# Mutating a minibinder against a putative acetyltransferase

The target was a putative acetyltransferase from Bacteroidota.

Target sequence: MQGVIIQACTQIGKHCIVNTGASIDHECVIGDFVHISPKVTLCGNIHVGEGTWIGAGTVVIPGVKIGRWSIIGAGSVVDKDIPDGVLALGNRCRIIKSLE

Starting binder sequence: SYYDEDDDDEDDEEYERYIERIEEEFLDELRRVRRKYRRLARRLRDLERKLKKSKSSKKSKYRRKIRETERQMRRYTRKGDDLMEKFFEALHHH

Co-folded model of the target and the binder:
């Protein structure tokens, strides 16, 4: 993927998609099957659980933990932890609905 | 939107009901895509485990099944991308 930046000490799981222009800063831990959409910025020390999808243009603030199998809507600003299995979106990001 | 205030309340209520219908349809489709993708992810892990344990004569079979599963997963990734785009386009509809 062109324009992808992945900084030191970041771990990315198997079968991930890290799309055009995404930026993953230092010391992130990304689970298996994660989809990082175009122009997503993961600031430092971000954890993203297995199977989670982060929509295009989203910015995740340092230290945030995002759970497994969640979906973050495009253009969000994620400034708080997100639980497993939810749809969350907005600036500031809010939980909208359970996906279970 | 900068509209004449006459009749705004009725138009707002209809628009909000329209948006709610779009959100409900979008969510149902997104749940379906997510469920299918998760099932394919589990299948892919199972195939990878079988590949690791298999004899050399069987590895090409499992590699082929893995590629087939990955192609299916990419189709659902594209479907999810399309749903997200349609949702945001609908929300920006006036």

Every structure and binding outcome here came from a prediction of the interface, not from measurement.

## Round 1: A41I/M73W

A41I/M73W ranked far worse than the starting sequence. I41, on binder helix 1, kept alanine's contacts with target F33 and W69, while W73, on helix 2, added target I17. Binder L44 lost target H15. The two larger side chains may have crowded the region around target F33.

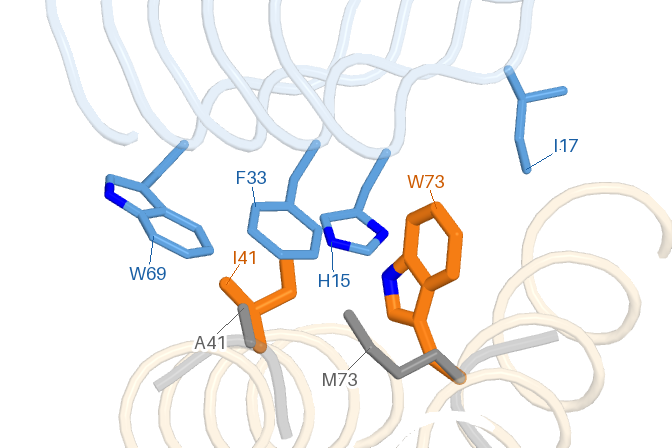
A41I/M73W beside target H15, I17, F33 and W69, with old side chains gray, new ones orange and target residues blue. Here and below, any dashes link polar atoms that lie close in one sampled model; a bond that most other predictions lack is treated as absent in the text.

## Round 2: R38W/A41L/R45N

With R38W/A41L/R45N, predicted affinity decreased sharply. W38 still lay against target W69, but L41 exchanged that residue for target H15. N45 replaced arginine's salt bridges to target D32 and E50 with a hydrogen bond to H15. Lost charge pairing and added bulk were both plausible causes.

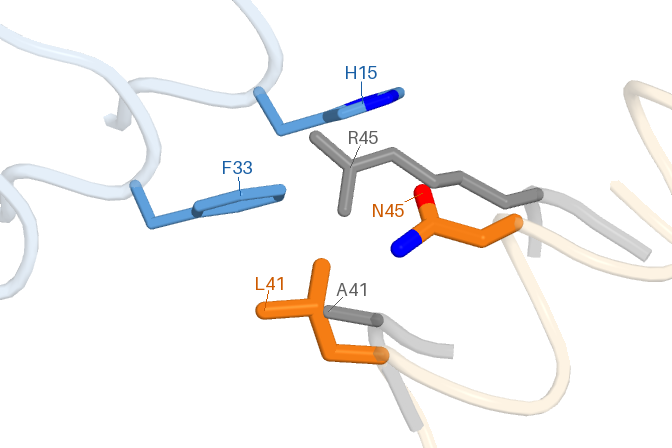
R45N/A41L near target H15 and F33, with the old binder laid onto the new pose.

## Round 3: L27I/A41H/L44Q

L27I/A41H/L44Q was predicted to bind much worse. I27 gained target L87 and H41 hydrogen-bonded to target E50, but Q44 lost leucine's packing against target H15. The new contacts apparently could not offset a larger residue at 41, a polar one at 44, or both.

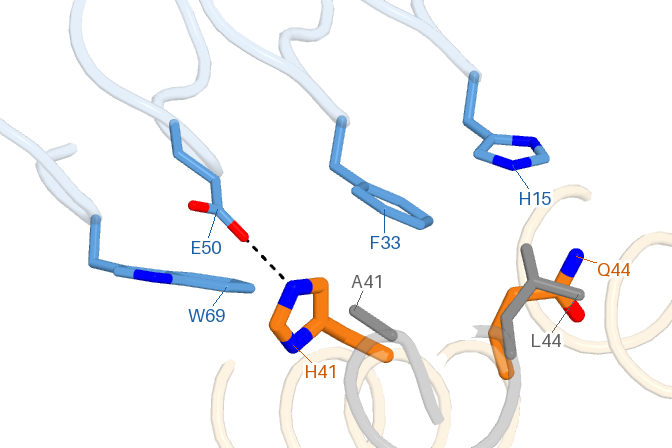
A41H/L44Q with target H15, F33, E50 and W69.

## Round 4: E48K/T77I/D81V

Predicted binding was weaker for E48K/T77I/D81V. Reversing the charge at 48 removed a salt bridge to target K14, although the hydrogen bond to H15 survived. On helix 2, I77 kept target H35 but lost I17, and V81, like the aspartate before it, made only marginal contact. No single mutation could be blamed.

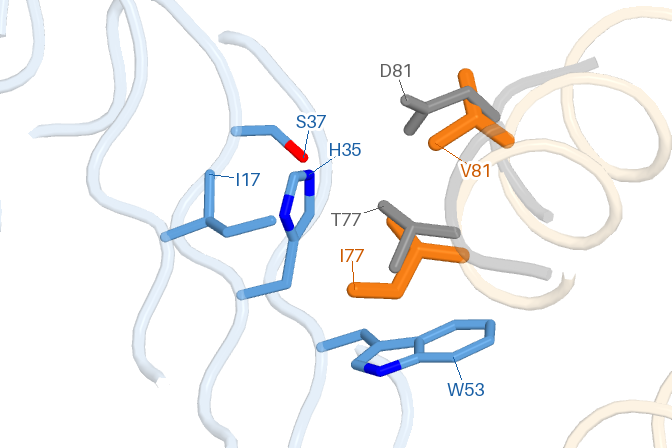
T77I/D81V beside target I17, H35, S37 and W53.

## Round 5: F26D/D81G

F26D/D81G left predicted affinity essentially unchanged and was not kept. Position 26 had no stable target contact with either side chain, and D81 had only grazed target H35, S37 and W53, so there was probably little to lose.

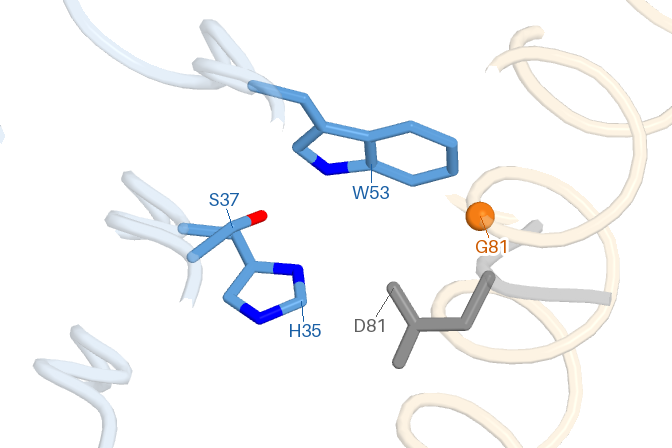
D81G near target H35, S37 and W53.

## Round 6: Y37F/E48I

Y37F/E48I was predicted to be tolerated, ranking level with the parent sequence, which was retained. F37 preserved the aromatic contact with target W69 and added H35. I48 gave up the salt bridge to target K14 and the hydrogen bond to H15, suggesting that these were dispensable here or that F37 compensated.

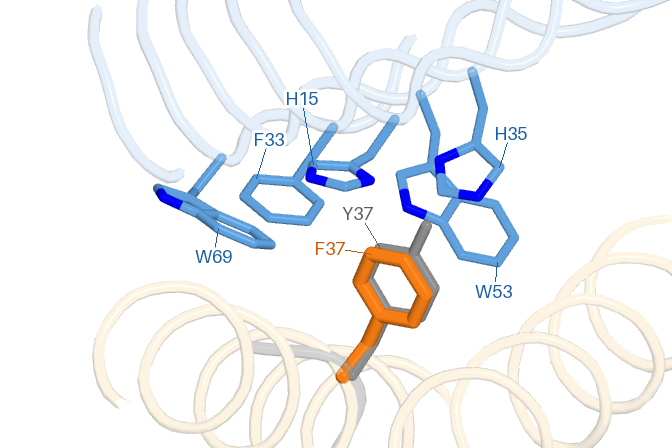
Y37F among target F33, H35, W53 and W69.

## Round 7: L27Y/R34I

L27Y/R34I ranked worse. Y27 rested against target K97, as leucine had. R34 had hydrogen-bonded to the backbone of target W69 and L99 and paired with E100, whereas I34 packed against target W53 and I71. The cost could have come from those lost polar contacts or from the ring at 27.

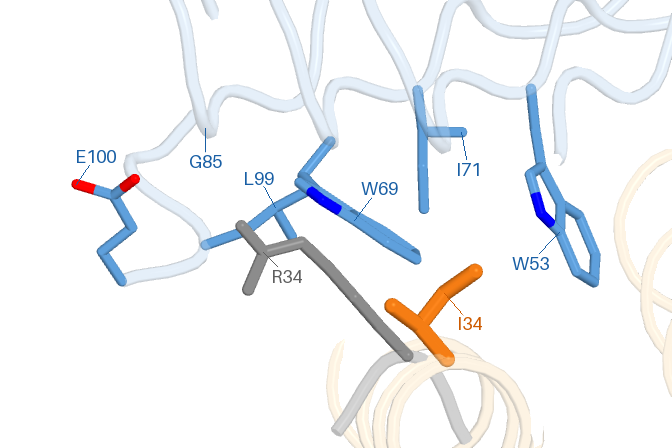
R34I with target W53, W69, I71, L99 and E100.

## Round 8: R38D/E48V

R38D/E48V was predicted to be severely damaging. D38 still touched target W69, while V48 lost glutamate's bonds to target K14 and H15. Because a similar loss had been tolerated in round 6, suspicion fell on D38, whose negative charge may have been unwelcome near target E100.

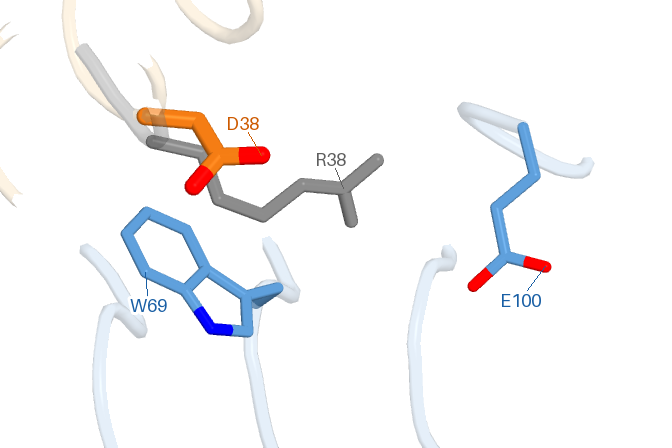
R38D beside target W69 and E100.

## Round 9: V33A/L44V

Predicted affinity increased with V33A/L44V, which became the parent sequence. V44 kept leucine's contacts with target H15 and F33, and A33 brushed target W53, where valine had made no lasting contact. Binder Y37 gained packing and a backbone hydrogen bond with target F33. Smaller nonpolar side chains may have let helix 1 settle more closely.

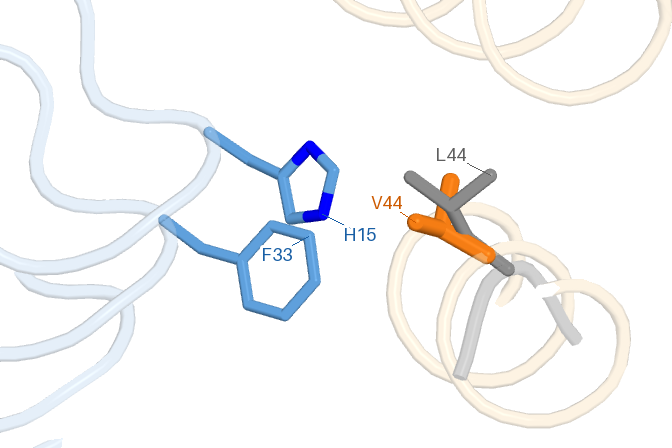
L44V against target H15 and F33.

## Round 10: L27W/R31K/E48K

L27W/R31K/E48K ranked about the same as the new parent sequence and was not carried forward. W27 reached target L87 and I96 as well as K97. K31 traded a backbone hydrogen bond to target S98 for packing against L99, and K48 maintained the contacts with target H15. The broader packing brought no net gain.

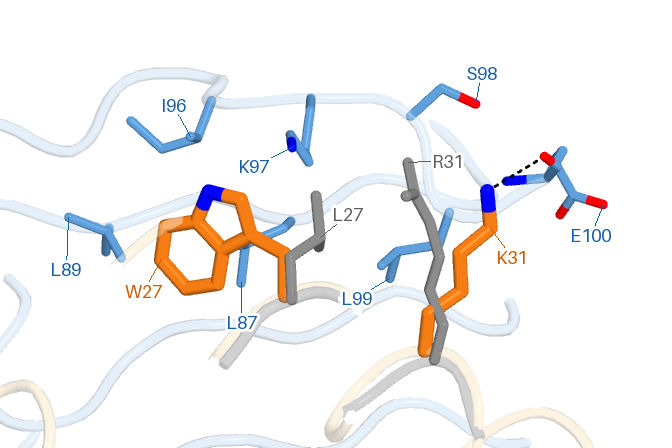
L27W/R31K near target L87, I96, K97, S98 and L99.

## Round 11: D4Y/L27G/R34I

D4Y/L27G/R34I was predicted to bind better and became the parent sequence. Position 4, in a binder loop, made no steady contact before or after. I34 exchanged arginine's polar bonds for hydrophobic packing across target W53, W69 and I71. G27 barely met the target, but binder E23 and D28 formed salt bridges to target R94 and K97, respectively.

Since R34I had also appeared in round 7, context evidently mattered. Removing the side chain at 27 may have let the nearby acidic residues approach the target's basic ones.

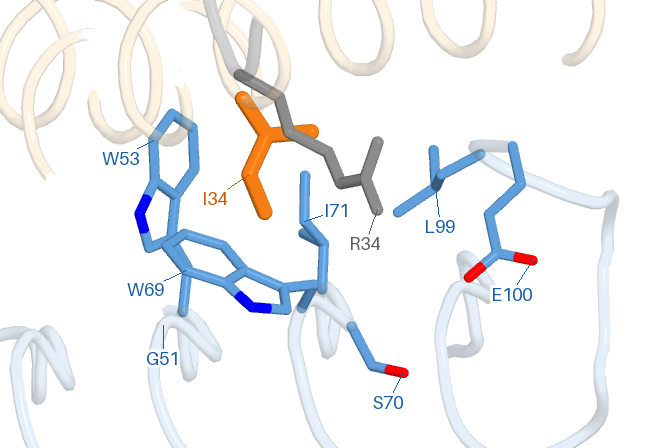
R34I among target W53, W69, I71, L99 and E100.

## Round 12: R38I/R45F

R38I/R45F ranked far worse, and the binder could not be placed reliably. In the parent sequence, R38 lay against target W69 and R45 paired with target D32 and E50. Phenylalanine cannot form those salt bridges, a likely contributor to the decline.

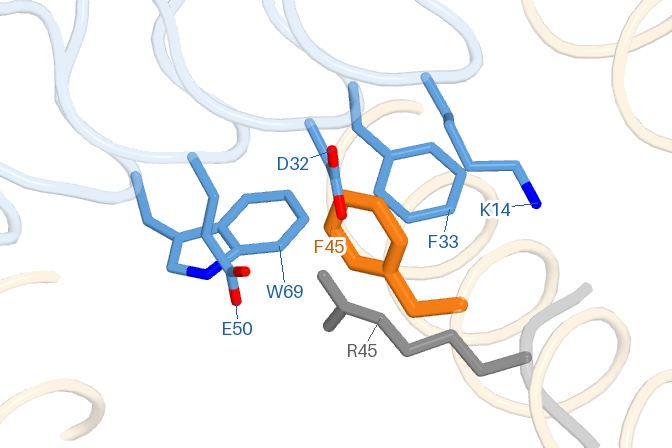
R45F near target D32, F33 and E50, with the variant laid onto the parent's pose.

## Round 13: V44N/G80W

Predicted binding was much weaker with V44N/G80W. N44 lost target H15, echoing the polar substitution in round 3. Where glycine had only skimmed target W53, W80 pressed against W53, G55 and I71. Its bulk may have disturbed neighboring packing, since binder I34 lost target W69.

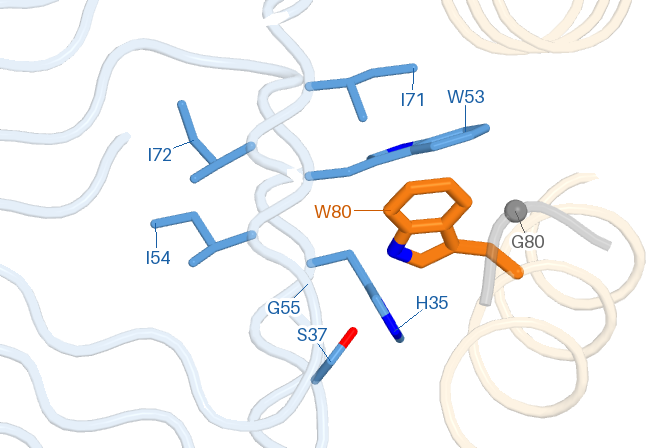
G80W beside target W53, G55 and I71.

## Round 14: E24R/R38Q/E48L

E24R/R38Q/E48L caused a large decrease in predicted affinity. Position 24 went from slight contact to none that persisted, Q38 gained backbone hydrogen bonds to target G51 and S70, and L48 lost the bonds to target K14 and H15. The binder shifted and its salt bridges to target R94 and K97 broke, losses that probably outweighed the new bonds.

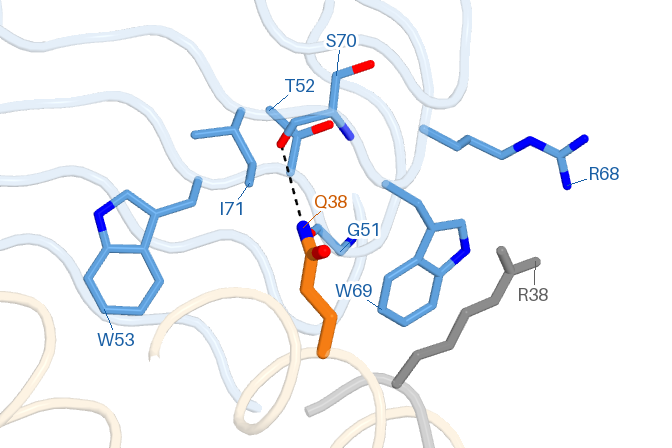
R38Q with target G51, R68, W69 and S70.

## Round 15: R45V/E48F/E70S

R45V/E48F/E70S was predicted to bind far worse. V45 and F48 both packed against target F33 in a shifted pose, but the salt bridges to target D32, E50 and K14 were gone. Binder S70 also lost glutamate's hydrogen bond to target H15. Nonpolar contact seemed a poor substitute along this charged patch.

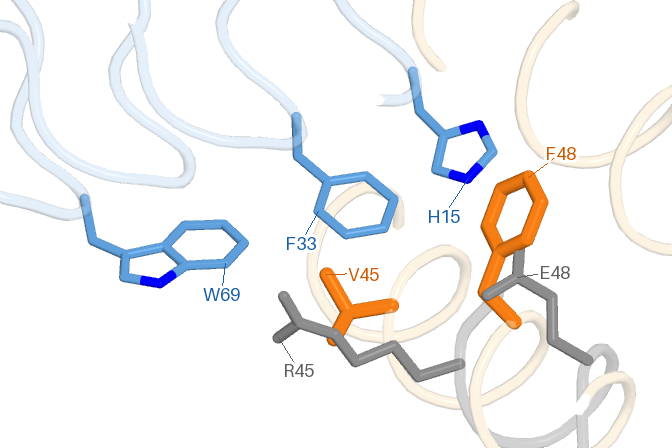
R45V/E48F near target H15, F33 and W69, with the old binder laid onto the new pose.

## Round 16: R35Y/Y76S

R35Y/Y76S ranked much worse. Y35 lost arginine's glancing contact with target L99 and E100, and position 76 remained at the fringe of target W53. These small local changes did not explain the result, although salt bridges from binder E23 and D28 also disappeared.

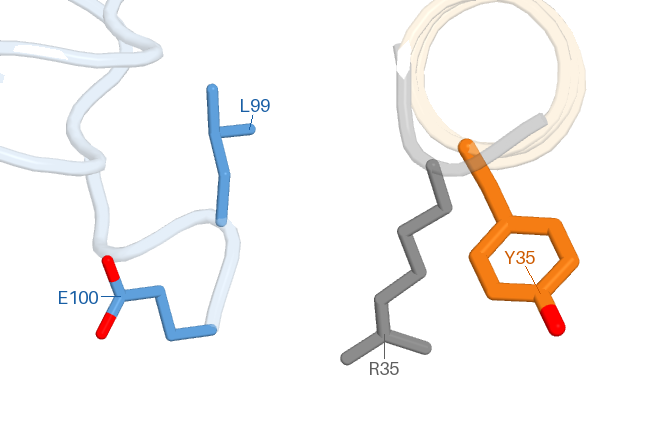
R35Y near target L99 and E100.

## Round 17: A41Y/E70R/R74S

For A41Y/E70R/R74S, predicted affinity decreased steeply. Y41 added a hydrogen bond to target E50, R70 kept one to target H15, and S74 largely withdrew from target I17. Binder R45 stopped packing against target F33, consistent with crowding by the ring one turn away.

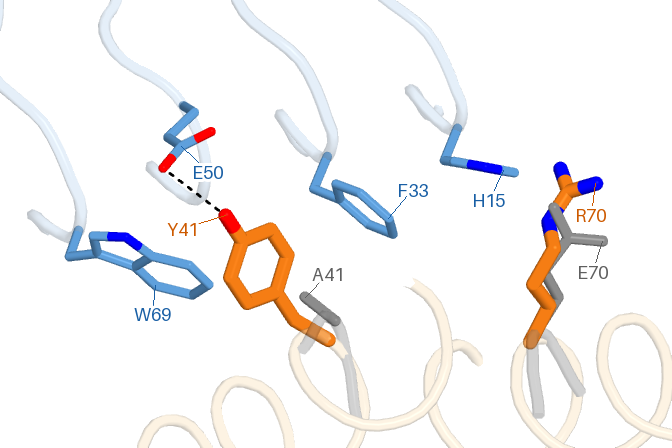
A41Y/E70R with target H15, F33, E50 and W69.

## Round 18: A41L/E48K

A41L/E48K was predicted to be highly damaging, and no dependable pose emerged. A41 had sat against target F33 and W69, and E48 had paired with target K14. E48K had been tolerated in round 10, making the larger leucine the likelier cause.

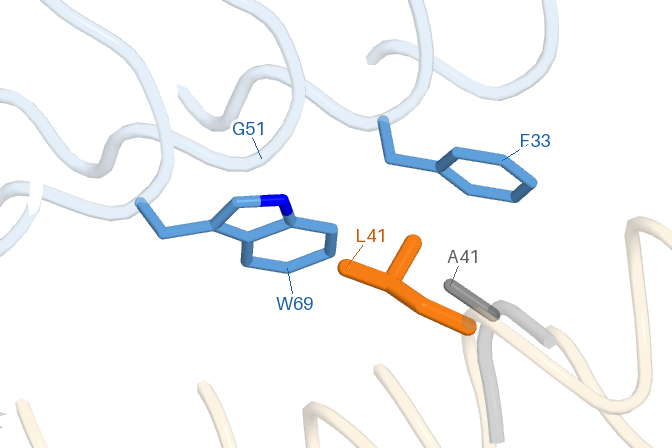
A41L near target F33, G51 and W69, with the variant laid onto the parent's pose.

## The final design and what the predictions favored

The best design came from round 11. It carried D4Y/L27G/V33A/R34I/L44V and ranked better than the start, with a confidently predicted interface.

Final binder sequence: SYYYEDDDDEDDEEYERYIERIEEEFGDELRRAIRKYRRLARRVRDLERKLKKSKSSKKSKYRRKIRETERQMRRYTRKGDDLMEKFFEALHHH

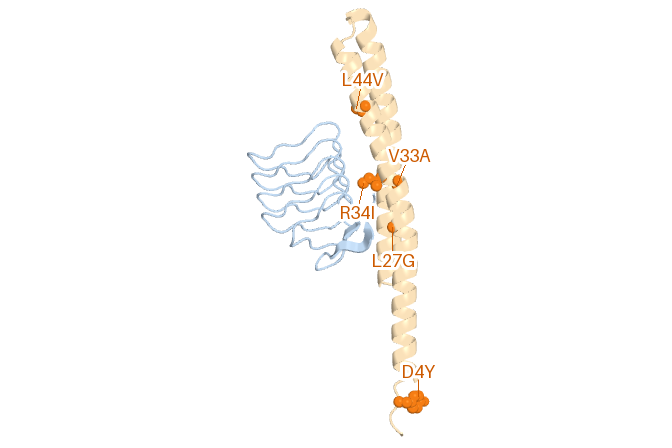
The final complex, with the target pale blue, the binder pale orange and side chains that differ from the start as orange spheres.

The predictions favored a closely fitted nonpolar center. On binder helix 1, L30, A33, I34 and aromatic Y37 covered target F33, W53, W69 and I71, with alanine preferred at 41 and a modest hydrophobic residue at 44. Helix 2 contributed packing from M73, T77, M84, F87 and F88.

Complementary charges flanked that center: binder R45 met target D32 and E50, while binder E23 and D28, beside G27, met target R94 and K97. Binder E48 paired with target K14 but was sometimes replaceable.

Although no mutation was tested alone, the predictions consistently disfavored designs that enlarged binder A41, made position 44 polar, or replaced R38 or R45. They favored keeping both arginines and placing compact side chains against the target's aromatic rings, even where bulkier ones offered extra contacts.